Substitutions in a nanobody against a bacterial sulfotransferase family protein

The target is a bacterial sulfotransferase family protein: MIINHKYQFIYLKTRKTASTSIEIALRKFCDANDIITPIPPDDEIIARDRGAIGPQNYNEGYPPFQNHSNAAFIKEKLGVERWNSSFKFCFERNPFDKAISRYYWDKEKCKQKYEYSKAYYHSKNKEVPEYIPLPEINDYLSSIEEQFLSSWNIYTINNRIAVDFIGRHENLLNDLKTIKDKLGLPNELSLPEAKKGYRLDQRHYSKILNEQTRFRIEKICSREMEMFGYHWTTT

The starting nanobody, numbered sequentially rather than by an antibody scheme: DVQLQESGGGLVQAGGSLRLSCAASGSISSFINLGWWRQAPGKEREFVARIWRGGYTILADSVKGRFTISIDSAENTLALQMNRLKPEDTAVYYCFAIGDEEYWGQGTQVTVSS

Modelled complex:
């Protein structure tokens, strides 16, 4: 997440909405006065290679914010007047595509964690544990915590929208241009090269998600779906 | 080196209107954003309205629908149109701008009689 002083904006980082790519692009407009939470090490390399400022997430000698800090926490730490006077924004996404993106991200991170742990066990002359893959997508999504399926609590306070603009992953470039134009940013929000997605199954979500998983997502994300007009479709 | 000068404050009856103006000594288009803050006696300074260089505006909830913020680039001024004024709007109103630094005006008194 980013709190920018010069342009008086706050970027709240939602899950599985290209949030890290957006954050790297926004870092172009940041300086030493801004709060910038760290991103994964590989993404920090991408940001540095683009000449973007690195993470600086400290106030009074300690880091107060997390990557997915919610609006209530940010408002409390910043104070009401700084919160109210800033342009606050985030992004949302079709909850079915978001859930599939989450599964493939976790699947890849599970593999990477195992590969990293092999080096540790070899360095200690210990037998490497057996790899245990994630369950099938529908079994996994039936058990995952709601906070990984819904970002509603990130951009609401007391169930009310607390931000000024919510962009759509499905309209990403146009919504980034809208933000640039609204704030009068001097340059386009240029996204880094698209990270190769981990999603192996490119079928429409209606061919991937079963009825139980659909209904769970619809229940958890009912507020987002109603507000943004997301619906289960077959195409 | 940048100076902001407020004008248009005064005494007004409840339900009336005032227009505040803020003149800048430098080009107003050089600022990233500009706004108005106010301070009532014995209270902390509070946000009223902000306008970004791109034309986006935010108003405090207490003034939405009654106040309008605008920039006149040709006259090099920031304005605050205040309609349907209430006694609670009584305060010193400060012009504010962000560029290379933060700049504040000296303030103008607005008094709304009941």
């Amino acid at each position: 997440m980013i709190i920018n002083h010069k342009y008086q904006f706050i970027y709240l980082k939602t899950r599985k909405t290209a949030s890290t790519s957006i954050e790297i692009a926004l870092r172009k407009f940041c300086d030493a006065n801004d709060i910038i939470t760290p991103i994964p090490p590989d993404d920090e390399i991408i940001a540095r290679d683009r000449g973007a400022i690195g993470p600086q997430n400290y106030n009074e000698g300690y880091p107060p914010f997390q990557n997915h800090s919610n609006a209530a926490f940010i408002k409390e730490k910043l104070g009401v007047e700084r919160w109210n006077s800033s342009f606050k924004f985030c992004f949302e996404r079709n909850p079915f595509d978001k859930a599939i993106s989450r599964y493939y991200w976790d699947k890849e991170k599970c593999k990477q964690k195992y590969e990293y742990s092999k080096a540790y066990y070899h360095s200690k002359n210990k037998e490497v544990p057996e790899y245990i893959p994630l369950p099938e997508i529908n079994d996994y999504l039936s058990s995952i915590e709601e906070q990984f399926l819904s970002s509603w609590n990130i951009y609401t306070i007391n169930n009310r929208i607390a931000v000024d603009f919510i962009g759509r992953h499905e309209n990403l470039l146009n919504d980034l241009k809208t933000i640039k134009d609204k704030l009068g940013l001097p340059n386009e929000l240029s996204l880094p090269e698209a990270k190769k997605g981990y999603r192996l199954d490119q079928r429409h979500y209606s061919k991937i998600l079963n009825e139980q998983t659909r209904f769970r997502i619809e229940k958890i994300c009912s507020r987002e779906m109603e507000m943004f007009g997301y619906h289960w479709t077959t195409t | 080196d940048v100076q902001l000068q407020e004008s248009g404050g005064g005494l007004v009856q409840a339900g009336g209107s005032l227009r505040l103006s803020c003149a800048a000594s430098g080009s107003i288009s050089s600022f990233i954003n500009l706004g108005w803050w106010r301070q009532a006696p014995g209270k902390e300074r509070e946000f009223v309205a902000r306008i970004w260089r791109g034309g986006y505006t935010i108003l405090a909830d207490s003034v939405k629908g009654r106040f309008t913020i605008s920039i006149d680039s040709a006259e090099n001024t920031l304005a605050l149109q205040m309609n349907r004024l209430k006694p609670e709007d009584t305060a010193v109103y400060y012009c504010f701008a962000i560029g290379d630094e933060e700049y504040w005006g000296q303030g103008t008194q607005v008094t709304v009689s009941s």

All structures and binding effects here come from computation, not measurement.

Q: The first round is Y56K, in CDR2. The tyrosine rests against target F87 and K182 and shares a backbone hydrogen bond with K182. Might this make a weaker binder?

A: Yes, it is predicted to be much weaker, so the starting design remains the parent, the best design so far. No reliable pose emerges. Lysine probably cannot replace the ring's packing, and it brings positive charge toward target K182.

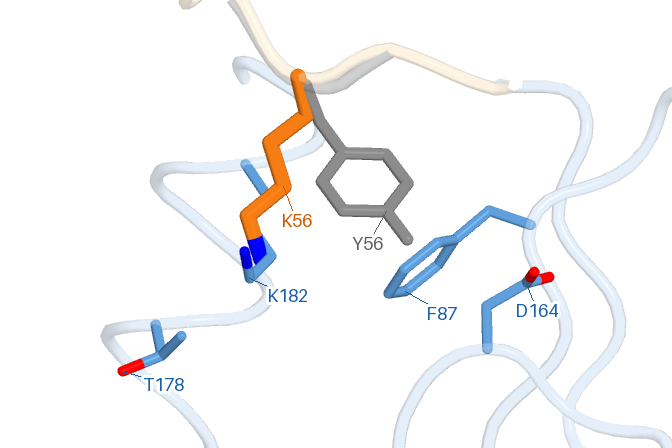
Y56K overlaid on the parent's pose, with the old side chain gray, the new one orange and target F87, D164, T178 and K182 blue. Only one of the repeated predictions is pictured each time, with dashes for its possible hydrogen bonds; some don't hold up in repeat predictions, and the text doesn't count them.

Q: Suppose the budget covers only variants that improve binding. Does G99L, at a CDR3 glycine with no lasting target contact, qualify?

A: It qualifies; predicted binding goes up, and this becomes the parent. The leucine only grazes target K6, but neighbouring binder I98 now packs against that lysine. Replacing a flexible glycine may steady the loop.

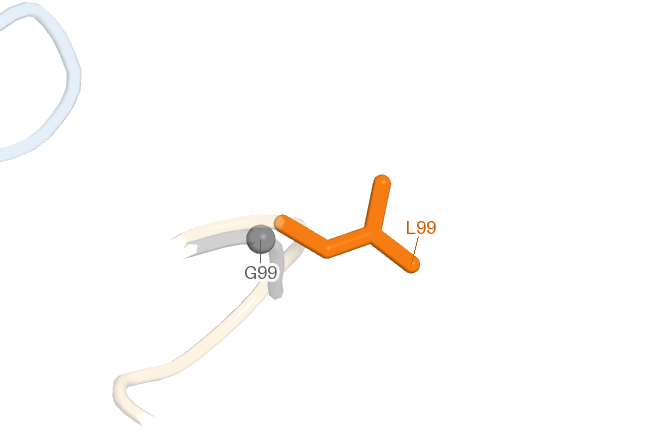
G99L, with no target residue near enough to draw.

Q: Binder I32, in CDR1, lies against target K6 and Y7. True or false: I32P changes binding very little.

A: False; modelled binding improves, and the proline is kept. It touches the same residues, while binder N33 gains packing with target Q8, binder I98 reaches target H5, and binder R53 hydrogen-bonds to the backbone of target G184. Proline restricts the backbone, which may help seat the surrounding loops.

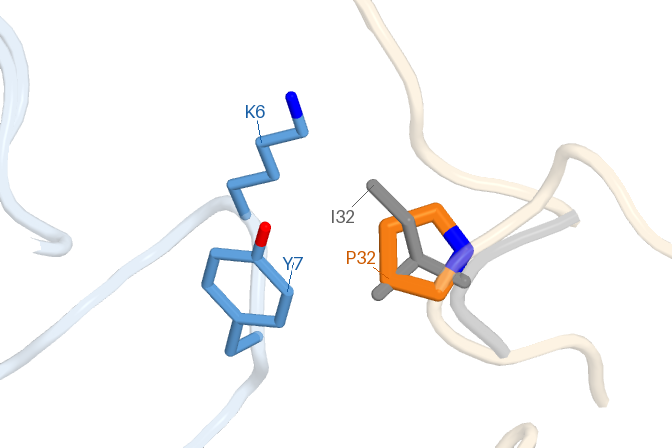
I32P beside target K6 and Y7.

Q: This round pairs R53K and T57K in CDR2. The arginine bonds to the backbone of target G184, while the threonine has no steady contact. Is the result a weaker binder?

A: Not weaker; it is predicted to be stronger, and both substitutions carry forward. Binder K53 loses the hydrogen bond and just brushes target L183 and G184, and binder K57 finds no steady partner. The contacts do not explain the gain, and neither substitution can be credited alone.

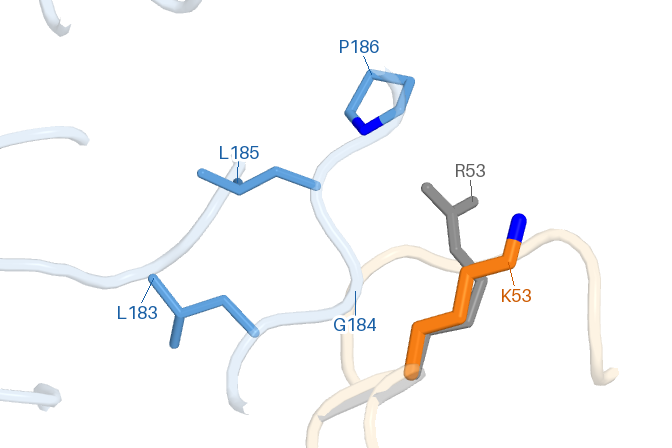
R53K near target L183, G184, L185 and P186.

Q: Binder I58, in CDR2, lightly touches target N84, S86, F87 and D164. If only improvements are worth paying for, does I58E qualify?

A: It doesn't; computed binding drops sharply, and the parent stands. The variant has no dependable pose. A carboxylate is probably unwelcome beside the target's acidic D164 and nonpolar F87.

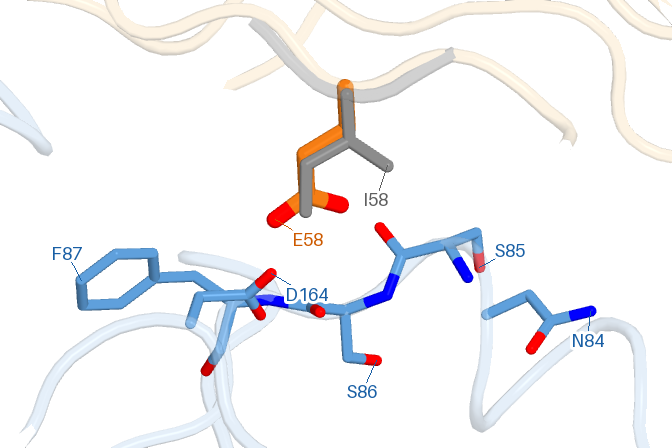
I58E overlaid on the parent's pose, with target N84, S85, S86, F87 and D164.

Q: In CDR2, G54 skims target D181 through G184, and binder G55 skims target K182. True or false: G54F with G55A makes little difference.

A: False; predicted binding deteriorates greatly, and both glycines stay. The complex cannot be modelled with confidence. This turn may need glycine's small size or backbone freedom, though the round cannot separate the two substitutions.

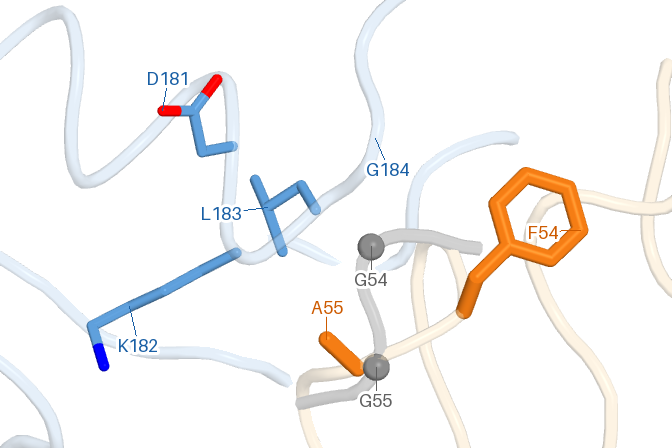
G54F and G55A overlaid on the parent's pose, with target D181 through G184.

Q: Binder E101, in CDR3, has no regular contact with the target. Would E101D weaken binding?

A: Not weaker, just about equivalent in the prediction, so the parent is unchanged. Aspartate also lacks a steady contact. Shortening an unengaged side chain while keeping its charge probably disturbs little.

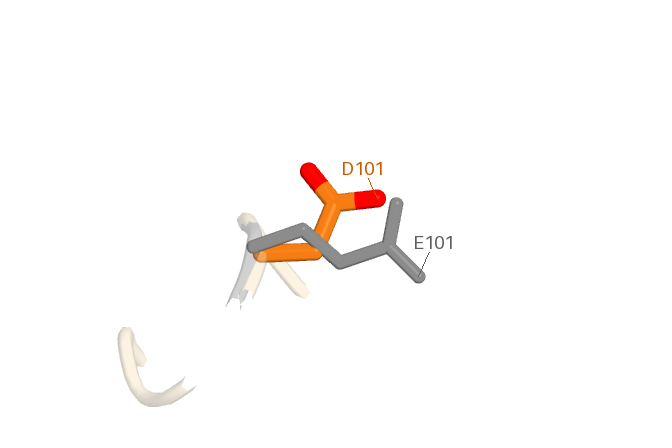
E101D, with no target residue within drawing range.

Q: G54P puts proline in place of the glycine that skims target D181 through G184. Does it earn a place in a budget reserved for better binders?

A: It doesn't; expected binding falls steeply, and the substitution is dropped. No trustworthy pose is found. Proline's ring rules out many backbone angles open to glycine, so it may distort the turn.

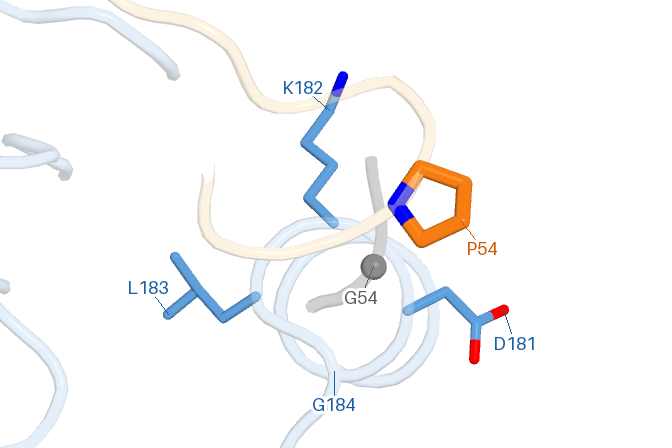
G54P overlaid on the parent's pose, alongside target D181 through G184.

Q: True or false: G55I, at the glycine in slight contact with target K182, leaves binding much as it is.

A: False; modelled binding is far worse, and the parent stays. There is no reliable pose to inspect, but a branched side chain may crowd or strain the turn. Binder position 55 is evidently sensitive even with its neighbour G54 intact.

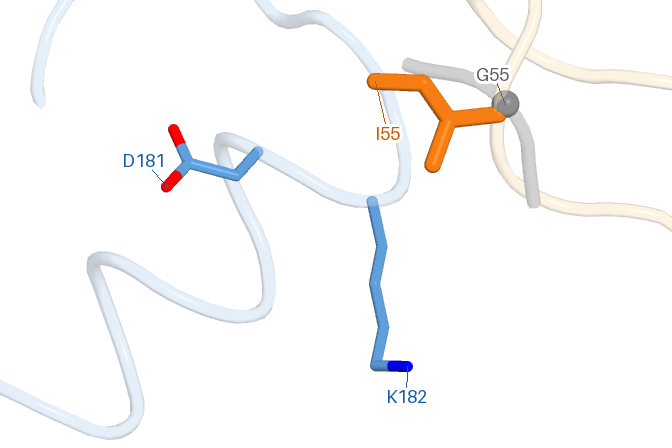
G55I overlaid on the parent's pose, with target D181 and K182.

Q: Binder N33 hydrogen-bonds to the backbone of target K6 and leans on Q8, while binder Y56 lies against target F87 and K182. Do N33L and Y56N together make a weaker binder?

A: Yes, a far weaker one by prediction, and neither is kept. The variant's placement is uncertain. Losing the aromatic ring is a plausible cause, given Y56K, but the leucine could also contribute.

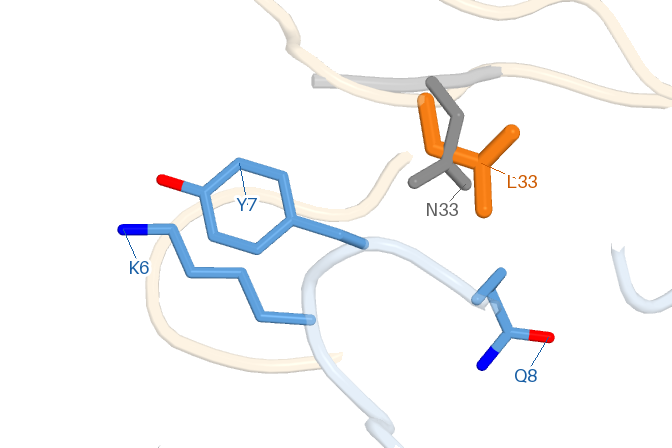
N33L overlaid on the parent's pose, with target K6, Y7 and Q8.

Q: Y56W enlarges the ring that meets target F87 and K182. With funds only for improvements, does it qualify?

A: It doesn't; predicted binding goes down, and tyrosine stays. Tryptophan still packs against both residues and adds target D164, but the backbone hydrogen bond to K182 is gone. The bulkier ring may nudge the two backbones out of alignment.

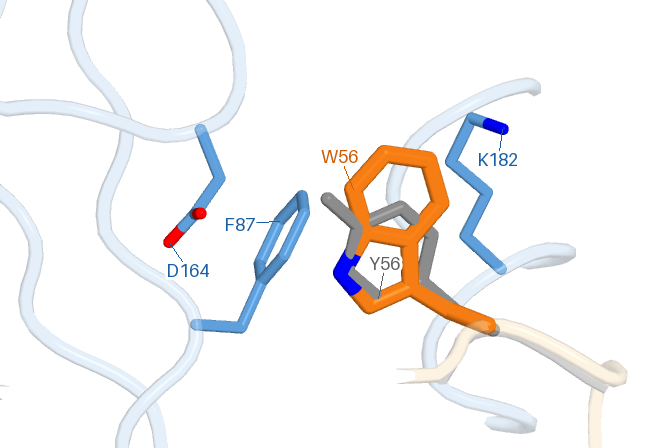
Y56W with target F87, D164 and K182.

Q: Binder G54 sits lightly against target D181 through G184. True or false: G54Y hardly changes binding.

A: False; computed binding deteriorates, so glycine remains. The tyrosine rests on target G184, and binder I58 settles against target F87. These added contacts do not explain the loss, which may reflect strain in a turn suited to glycine.

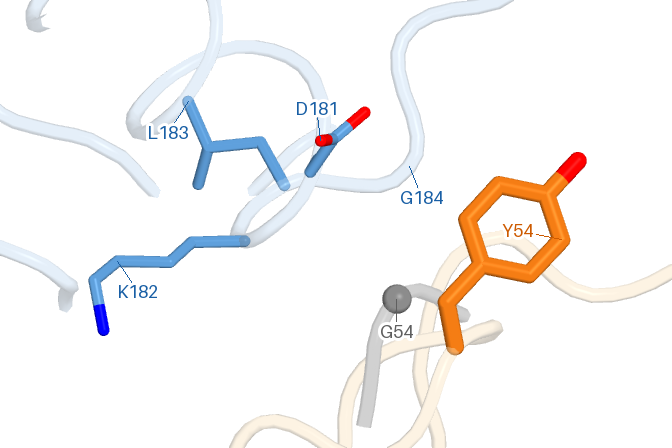
G54Y beside target D181 through G184.

Q: Binder L99 only grazes target K6. Could L99I make the nanobody a weaker binder?

A: Not weaker; the two are predicted to be roughly equal, and the parent keeps leucine. Isoleucine grazes the same lysine, suggesting that the exact branching matters little at the edge of the interface.

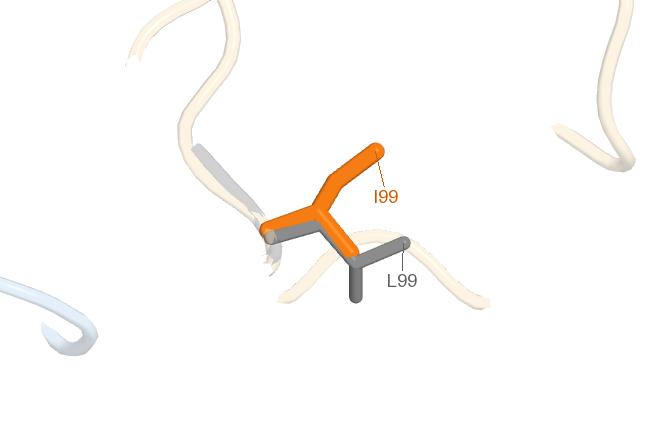
L99I, with no target residue close enough to show.

Q: Y56K returns on the present parent, whose tyrosine still contacts target F87 and K182. Does it qualify as an improvement worth buying now?

A: It doesn't; predicted binding again drops sharply, and the parent holds. Once more no convincing pose appears. The gains elsewhere apparently cannot make up for losing the ring.

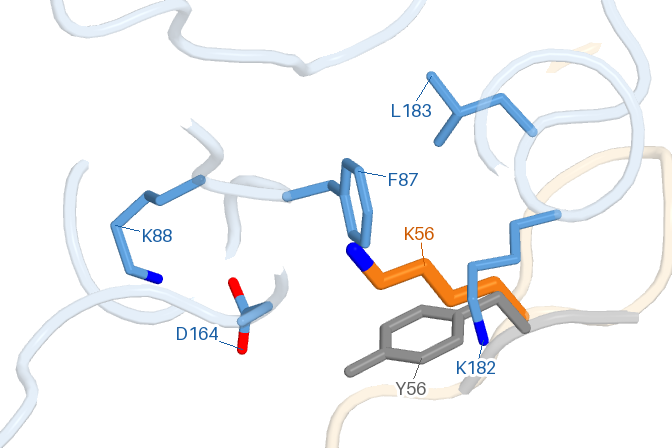
Y56K overlaid on the parent's pose, with target F87, K88, D164, K182 and L183.

Q: Binder R50, in CDR2, packs against target Q8 and hydrogen-bonds to both Q8 and the backbone of S85. True or false: R50I has little effect.

A: False; modelled binding deteriorates severely, and arginine is retained. The variant cannot be placed confidently. Isoleucine's shorter, nonpolar side chain can form neither hydrogen bond, which likely accounts for the loss.

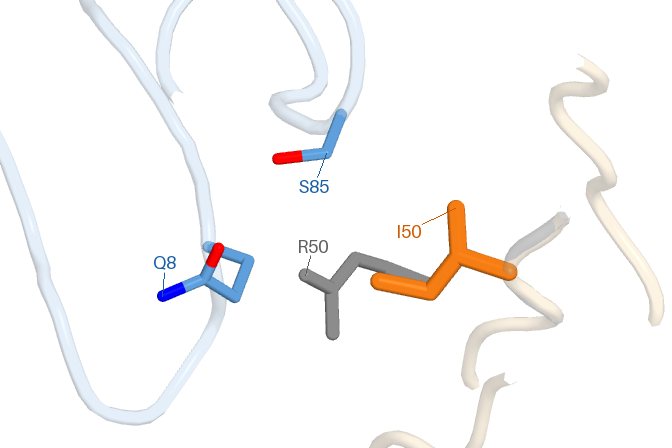
R50I overlaid on the parent's pose, with target Q8 and S85.

Q: N33S shortens the CDR1 residue that bonds to the backbone of target K6 and leans on Q8. Is this a weaker binder?

A: Not weaker, just comparable in predicted binding, and the parent keeps asparagine. Serine loses the hydrogen bond and only brushes target Q8. Elsewhere, binder Y56 gains contact with target D164, while binder E46 comes near the like-charged target E81. The lost bond may be dispensable, or these shifts may offset one another.

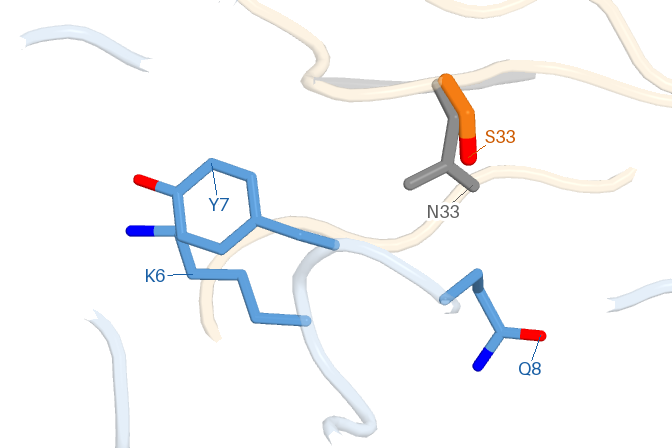
N33S near target K6, Y7 and Q8.

Q: R50L replaces the arginine that bonds to target Q8 and S85 with leucine. Does it qualify for a budget limited to stronger binders?

A: It doesn't; expected binding falls a long way, and the parent stands. No reliable pose results. Leucine fares like isoleucine, suggesting that the site needs arginine's reach and hydrogen bonding more than nonpolar bulk.

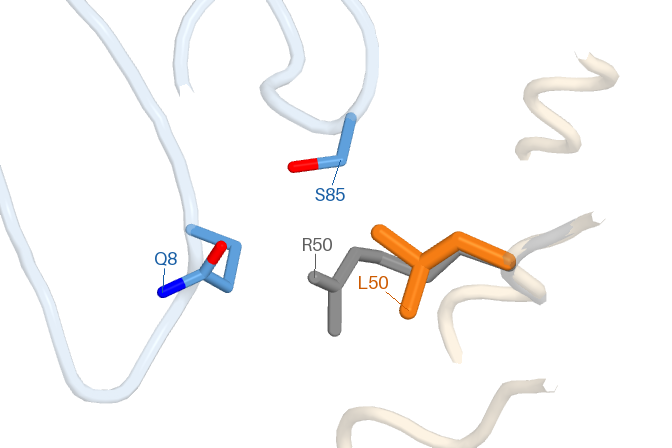
R50L overlaid on the parent's pose, beside target Q8 and S85.

The best design carries I32P, R53K, T57K and G99L. It is predicted to bind far better than the start, with a confidently modelled interface.

Its sequence is: DVQLQESGGGLVQAGGSLRLSCAASGSISSFPNLGWWRQAPGKEREFVARIWKGGYKILADSVKGRFTISIDSAENTLALQMNRLKPEDTAVYYCFAILDEEYWGQGTQVTVSS

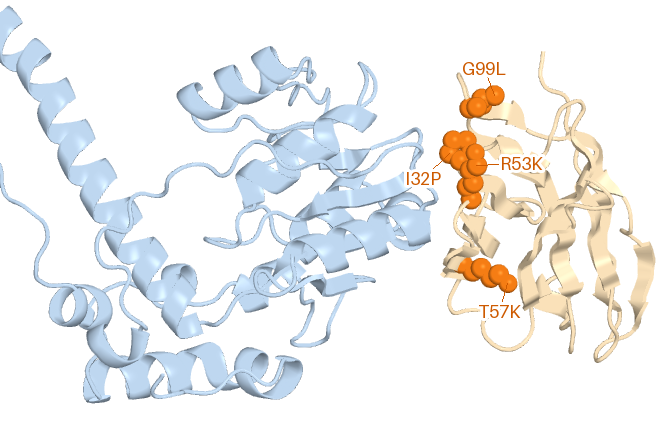
The whole final complex, with the target pale blue, the binder pale orange and the side chains that differ from the start as orange spheres.

The predictions favor a binder that grips target H5 through Q8, the patch from E81 to F87, and K182 and L183. In CDR2, they favor arginine at 50, bonding to target Q8 and S85, and tyrosine at 56, against target F87 and K182. Binder W52 bonds to the backbone of target Y7 and packs against Q8, S86, F87 and L183. Framework W37 and F47 cover the target around E81 and S85, while in CDR3, I98 supplies nonpolar packing and E102 bonds to target H5. These five residues are never substituted, so their importance rests on modelled contacts alone.

Around that core, the predictions favor proline at binder position 32, leucine or isoleucine at 99, and the lysines at 53 and 57 taken as a pair. Asparagine or serine serves at 33, and either acidic residue at 101. They argue against aliphatic replacements at 50, lysine or even tryptophan at 56, glutamate at 58, and giving up the glycines at 54 and 55, however lightly those touch the target.